The target is pyroglutamyl-peptidase I from the Asgard group.

Target sequence: MSPDSPIALLTGYEPFDEYSINPSAEIAKELDGKQIGRYIVKGVVLPLDYESVPDRIRTLITSAKPELILCMGQASRAAISLERLAKNVVNTKREDNYGNIPSSYIIDTDAPAAYFSNLDLDRLVELLKEEGIPAYVSSDAGTYGCNLVLFHVLQMVHDGLIDSKAGFIHIPCMPEQAVEKDKMSLPTMPFELSLRAVRLVLMHL

Starting minibinder: GDDDANERPKLSPAQKEEYRAAVRYFRERGRILFNRLMKDGSPEAKAKLAKLAELNDKMLALYKTGNMKKLQALIDQLEALR

Folding the sequences together gives this model.
Amino acid sequence: MSPDSPIALLTGYEPFDEYSINPSAEIAKELDGKQIGRYIVKGVVLPLDYESVPDRIRTLITSAKPELILCMGQASRAAISLERLAKNVVNTKREDNYGNIPSSYIIDTDAPAAYFSNLDLDRLVELLKEEGIPAYVSSDAGTYGCNLVLFHVLQMVHDGLIDSKAGFIHIPCMPEQAVEKDKMSLPTMPFELSLRAVRLVLMHL
Amino acid sequence: GDDDANERPKLSPAQKEEYRAAVRYFRERGRILFNRLMKDGSPEAKAKLAKLAELNDKMLALYKTGNMKKLQALIDQLEALR
Repeated sequence: MSPDSPIALLTGYEPFDEYSINPSAEIAKELDGKQIGRYIVKGVVLPLDYESVPDRIRTLITSAKPELILCMGQASRAAISLERLAKNVVNTKREDNYGNIPSSYIIDTDAPAAYFSNLDLDRLVELLKEEGIPAYVSSDAGTYGCNLVLFHVLQMVHDGLIDSKAGFIHIPCMPEQAVEKDKMSLPTMPFELSLRAVRLVLMHL
Repeated sequence: GDDDANERPKLSPAQKEEYRAAVRYFRERGRILFNRLMKDGSPEAKAKLAKLAELNDKMLALYKTGNMKKLQALIDQLEALR
């Protein structure tokens, strides 16, 4: 192992919405420990837990000291989407995987309405499209756990607590999830295509 | 008295809420400390950040268990870092 290789923290989420699998978790596990581009990847699967995720990400950042933080989550979209920003909002009445419901619709009353990713998202989308991978820049990471983790990471960057590059990739559901839920119209992407997309992003950051 | 490690009684709704409130207390105080120490950046602050990361790991293993004795011990250690 080269002591000079910077760390890329790559997070995914545990399964939710009664799925038995989550492609973001599978990608994080697959790439954990690998050299991709100039990074050594530290892959981690996060629980879908509103209360613990901020502490978990802060602990990971303190221990790994990553140059790149790339968080991932599953979305019902047919393309890879790179999130432009995280909103200062938790607006859901749905329970997380542990029965928690947000107590407030605002994440941090002392923070602005949004934080922007510092990745060159337009360039990354063009790279993915050149490789035949459907991708776009999204301005809606949702108001659930995916937006929450991105908000906290970007807050630390914008507050000057860390100087990492940071962003979020929404990964489409896999075809086998459509079969599992008997939802044949679910937008999906084959796992290997999503895995290749994440590898390409890591290689070009 | 004898240590009751062999059996953990189920918590009442009131005891569950007391436990969850203590977890929230730990998290909020931990977040405030984290932000202060990150801005400080001194060798002393970095040492405290390492200890805070250890406490956070223990809290993450503990937070759904309902073990108030162990949680209170973590809160005490957190307050000692301030």

All structures and binding effects described here are inferred by computation, not observed in experiments.

The first candidate changes R to E at position 20, in the binder's first helix. The starting design has no reliable placement on the target, so R20 has no contacts to assign. Predicted binding is about the same. Reversing this charge leaves the placement unresolved, and the starting design remains the parent, the design on which the next edit is made.

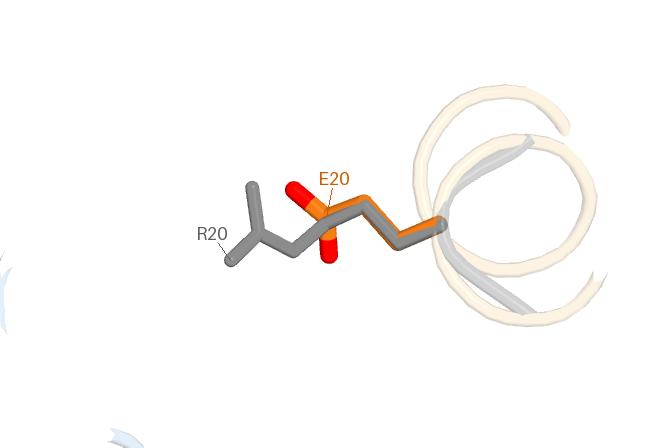
R to E at position 20, with the old binder laid onto the new pose and no target residue near enough to draw; close-ups show old side chains in gray, new ones in orange and target residues in blue. The close-ups each come from a single predicted structure, whose polar contacts are dashed; the text counts only contacts that most of the models share.

The next edit is R to S at position 27, another first-helix arginine without a defined partner. This candidate is more likely to bind, by the model, and becomes the parent. The binder now takes a definite pose, with S27 hydrogen bonding to target D55. A short polar side chain probably fits this spot more easily than a long one.

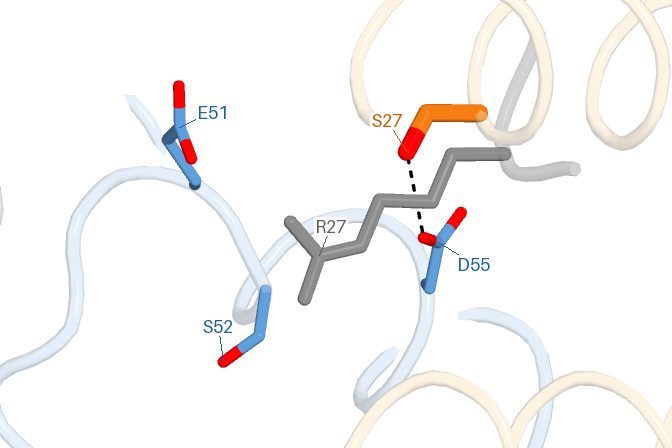
R to S at position 27, with target E51, S52 and D55.

One helical turn away, binder R24 grazes target E51. Changing R to V at position 24 makes predicted binding far weaker, and the pose becomes uncertain. The loss of positive charge near E51 may matter, as may valine's poor fit to helical geometry.

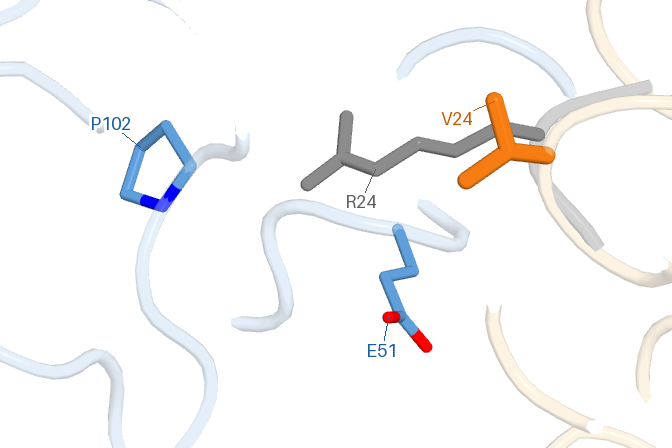
R to V at position 24, with target E51 and P102.

Three edits come together: V to I at position 23, R to H at position 24 and L to M at position 60. In the parent, V23 and R24 brush target E51, while L60, in the second helix, rests against target S52 and R56. Predicted affinity is much lower. No dependable pose emerges, and although R24 is again removed, the loss cannot be assigned to one edit.

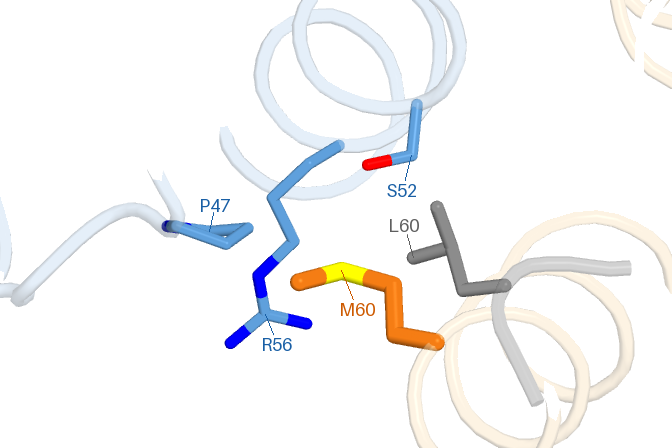
L to M at position 60, with target P47, S52 and R56.

Binder K64, in a loop after the second helix, lies against target Y98. The edit K to H at position 64 is predicted to be harmless but brings no gain, so the parent stays. H64 keeps the Y98 contact and adds a hydrogen bond to target D49. That bond may merely repay the cost of taking both groups out of water.

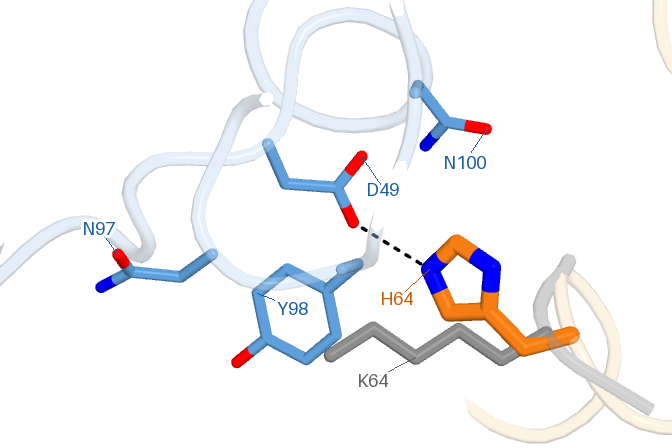
K to H at position 64, with target D49, N97, Y98 and N100.

Another candidate combines A to M at position 53, Y to H at position 63 and T to D at position 65. In the second helix, A53 just reaches target T59, and Y63 hydrogen bonds to target D49 while leaning on it and on S52. The binder's loop residue T65 has no lasting partner. The set is predicted to impair binding severely, and it leaves no settled pose. Crowding at 53, loss of the tyrosine's contacts and a new acid near an acidic patch are all possible causes.

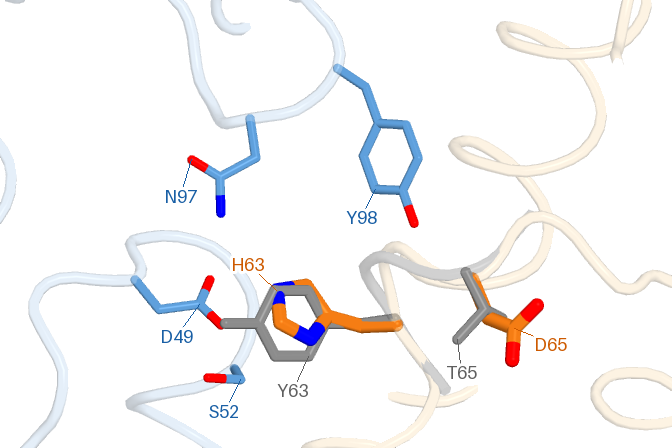
Y to H at position 63 and T to D at position 65, laid onto the parent's pose, with target D49, S52, N97 and Y98.

The same alanine, lightly touching target T59, is then edited alone: A to V at position 53. Predicted binding is weaker, and the binder again lacks a clear placement. Both larger residues tried here accompany a lost pose, which suggests there is little spare room.

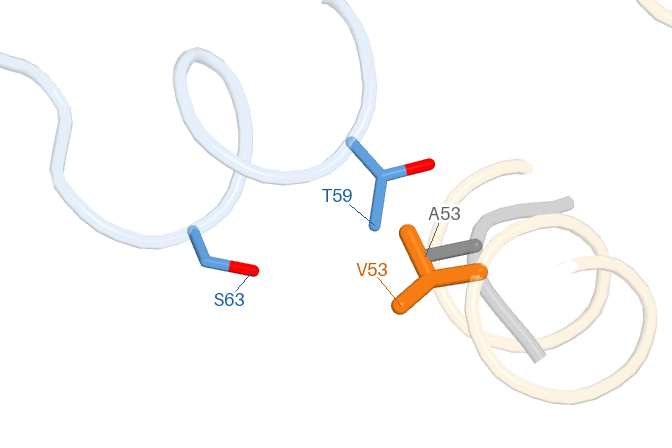
A to V at position 53, with target T59 and S63.

Next come R to K at position 31, K to R at position 46 and K to R at position 64. The parent's R31, in the first helix, lies along target R58, its K64 meets target Y98, and its K46, in the second helix, makes no persistent contact. Predicted affinity is higher, and all three edits are carried forward. K31 retains the R58 contact while gaining a salt bridge to target D108 and a hydrogen bond to target Q155. R64 still meets Y98, and R46 remains unpaired. The lysine's new partners offer a plausible explanation, though this candidate does not isolate their effect.

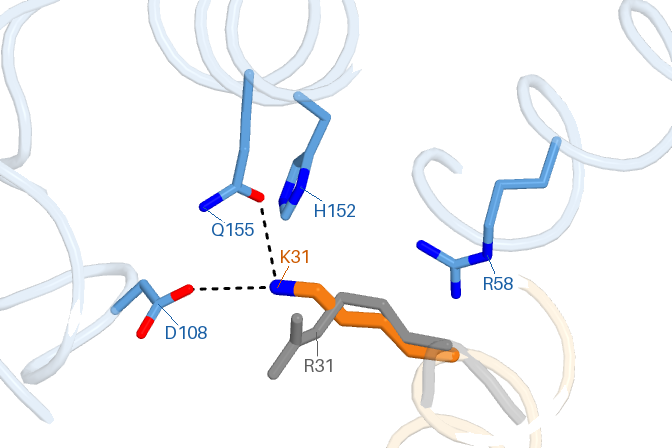
R to K at position 31, with target R58, D108, H152 and Q155.

The edit S to R at position 27 puts the starting residue in place of the serine bonded to target D55. By the model, this candidate is less likely to bind. R27 forms salt bridges with target E51 and D55, and also lies against E51 and bonds to its backbone, but binder N56 loses its hydrogen bond to target T59. The arginine's bulk may disturb the neighboring fit by more than its charge repays.

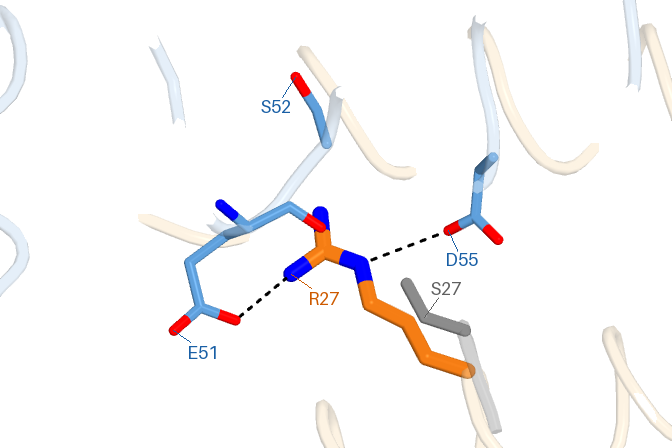
S to R at position 27, with target E51, S52 and D55.

S to R at position 27 then appears with L to A at position 49 and Y to K at position 63. In the parent, S27 bonds to target D55, L49 in the second helix skims target T62, and Y63 bonds to and rests on target D49. Predicted binding is far weaker, with no trustworthy pose. The drop exceeds that for R27 alone, implicating one or both added edits, at least in this combination.

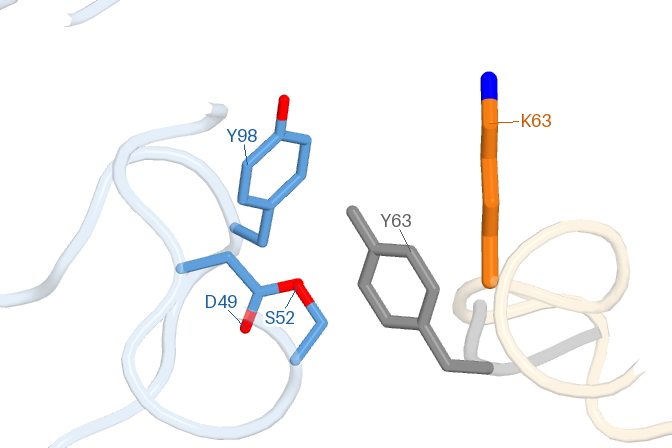
Y to K at position 63, laid onto the parent's pose, with target D49, S52 and Y98.

Binder R46 has no regular contact with the target. Changing R to E at position 46 is predicted to be harmful. E46 finds no partner either, yet the binder adopts a different pose. Direct contacts do not explain this, though longer-range electrostatics might.

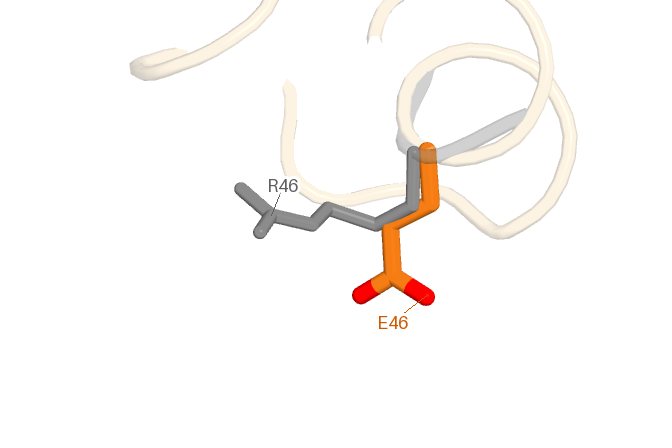
R to E at position 46, with the old binder laid onto the new pose and no target residue near enough to draw.

K to I at position 31 replaces the lysine that engages target R58, D108 and Q155. Predicted affinity is far lower, and the placement becomes unreliable. Isoleucine's short, branched hydrocarbon probably cannot stand in for a long side chain with a charged tip.

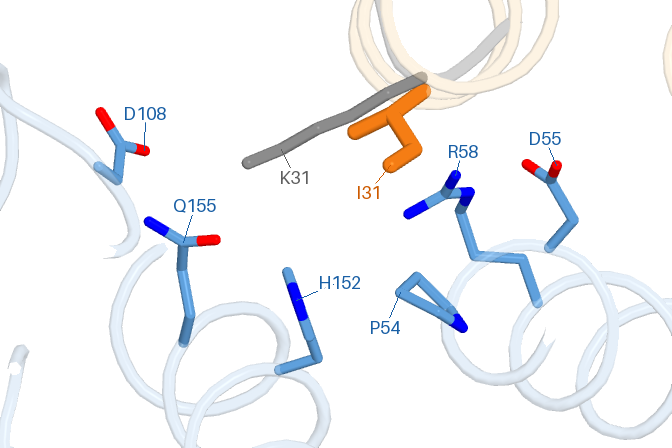
K to I at position 31, laid onto the parent's pose, with target residues including R58, D108 and Q155.

Y to R at position 63 replaces the tyrosine that touches and hydrogen bonds to target D49. The edit is predicted to improve binding and joins the parent. R63 makes salt bridges to target D49 and E51 and lies against S52, while binder N56 gains a hydrogen bond to the backbone of target D55. Arginine's broad charged group seems suited to spanning two acids. Lysine was tried here only alongside other edits, so whether charge alone would suffice is unknown.

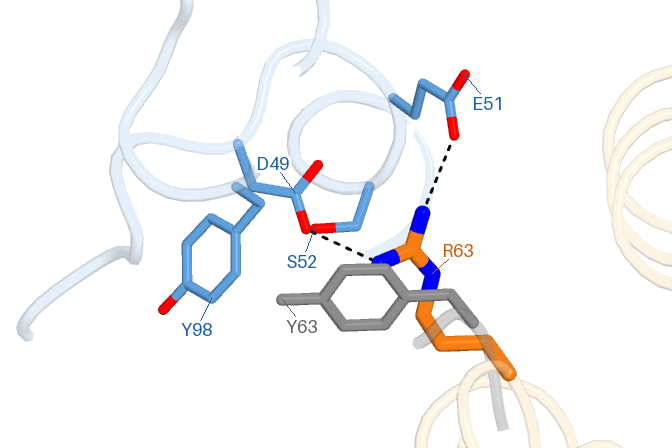
Y to R at position 63, with target D49, E51, S52 and Y98.

Binder N56, in the second helix, now rests on target D55 and hydrogen bonds to its backbone and to target T59. With N to T at position 56, predicted binding is stronger, giving a new parent. T56 gives up both bonds but sits against D55 and T59, and binder L60 now reaches D55 too. The compact threonine may let the helices nest more snugly.

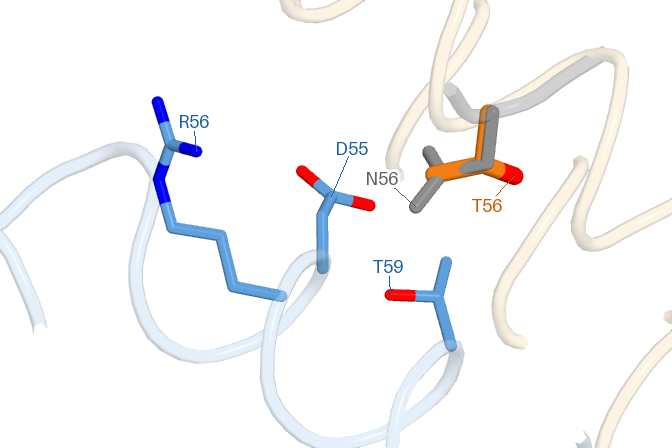
N to T at position 56, with target D55, R56 and T59.

In this parent, K31 retains only its contact with target R58. Changing K to T at position 31 makes the candidate much less likely to bind, by the model. The binder shifts: T31 hydrogen bonds to target S104 and meets Y105, while binder R63 loses its salt bridge to target E51. As with isoleucine, the result suggests that a long basic residue helps hold the alignment, even without a persistent salt bridge.

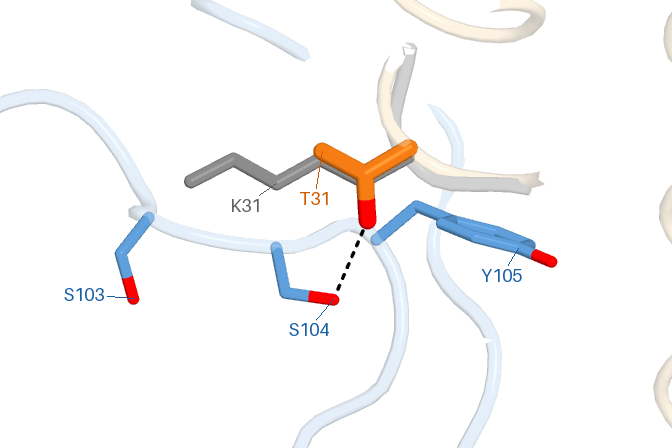
K to T at position 31, with the old binder laid onto the new pose beside target S103, S104 and Y105.

A further candidate joins T to I at position 56, R to I at position 63 and R to G at position 64. Beforehand, T56 touches target D55 and T59, R63 pairs with target D49 and E51 and touches S52, and R64 pairs with target D49 and rests on Y98. Together the edits are predicted to be very harmful. In a shifted pose, I56 keeps both neighbors, I63 only grazes S52, G64 has no stable contact, and binder L60 leaves target D55. The lost salt bridges are the likeliest cause, although the edits are not separated.

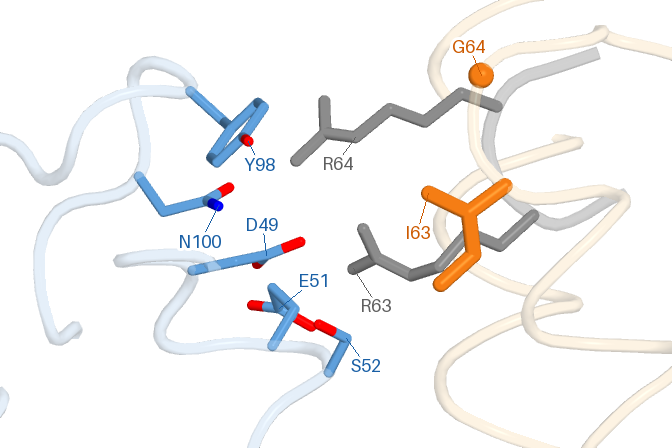
R to I at position 63 and R to G at position 64, with target D49, E51, S52, Y98 and N100.

The best design overall carries S27, K31, R46, T56, R63 and R64, and has a well-defined modelled interface and far stronger predicted binding than the start: GDDDANERPKLSPAQKEEYRAAVRYFSERGKILFNRLMKDGSPEARAKLAKLAELTDKMLALRRTGNMKKLQALIDQLEALR

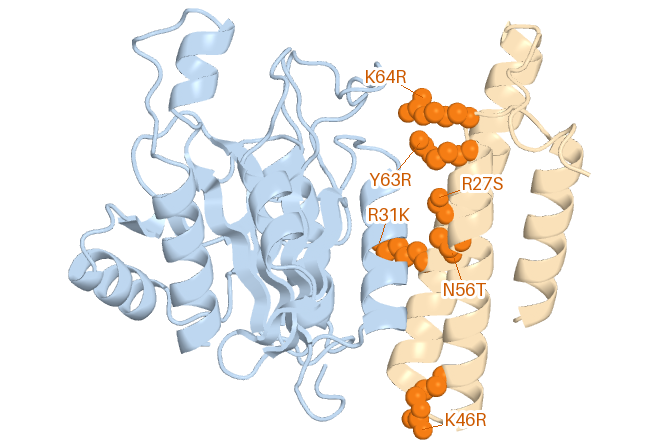
The whole final complex, with the target pale blue, the binder pale orange and side chains that differ from the start as orange spheres.

Against this target, the predictions favor positive charge facing its D49 and E51. Binder R63 spans both acids, while R64 pairs with D49 and covers target Y98. Along the target helix running through D55 and T59, they favor compact side chains: binder S27 bonds to D55, T56 fits against D55 and T59, and A53 against T59 and T62. Binder L60 adds nonpolar packing against target S52, D55 and R56. Position 31 is best served by a long basic residue lying along target R58. Binder F34 contacts target R58 and M156, and binder N35, M38 and K39 gather around target L161, though no edit tests these positions.

The predictions disfavor added bulk at binder positions 27 and 53, short branched residues at 31, valine in place of R24, an acid at 46 and, probably, removal of both arginines at 63 and 64. An extra hydrogen bond or salt bridge does not by itself raise predicted affinity, so each side chain is best judged by how well it lets both helices sit on the target.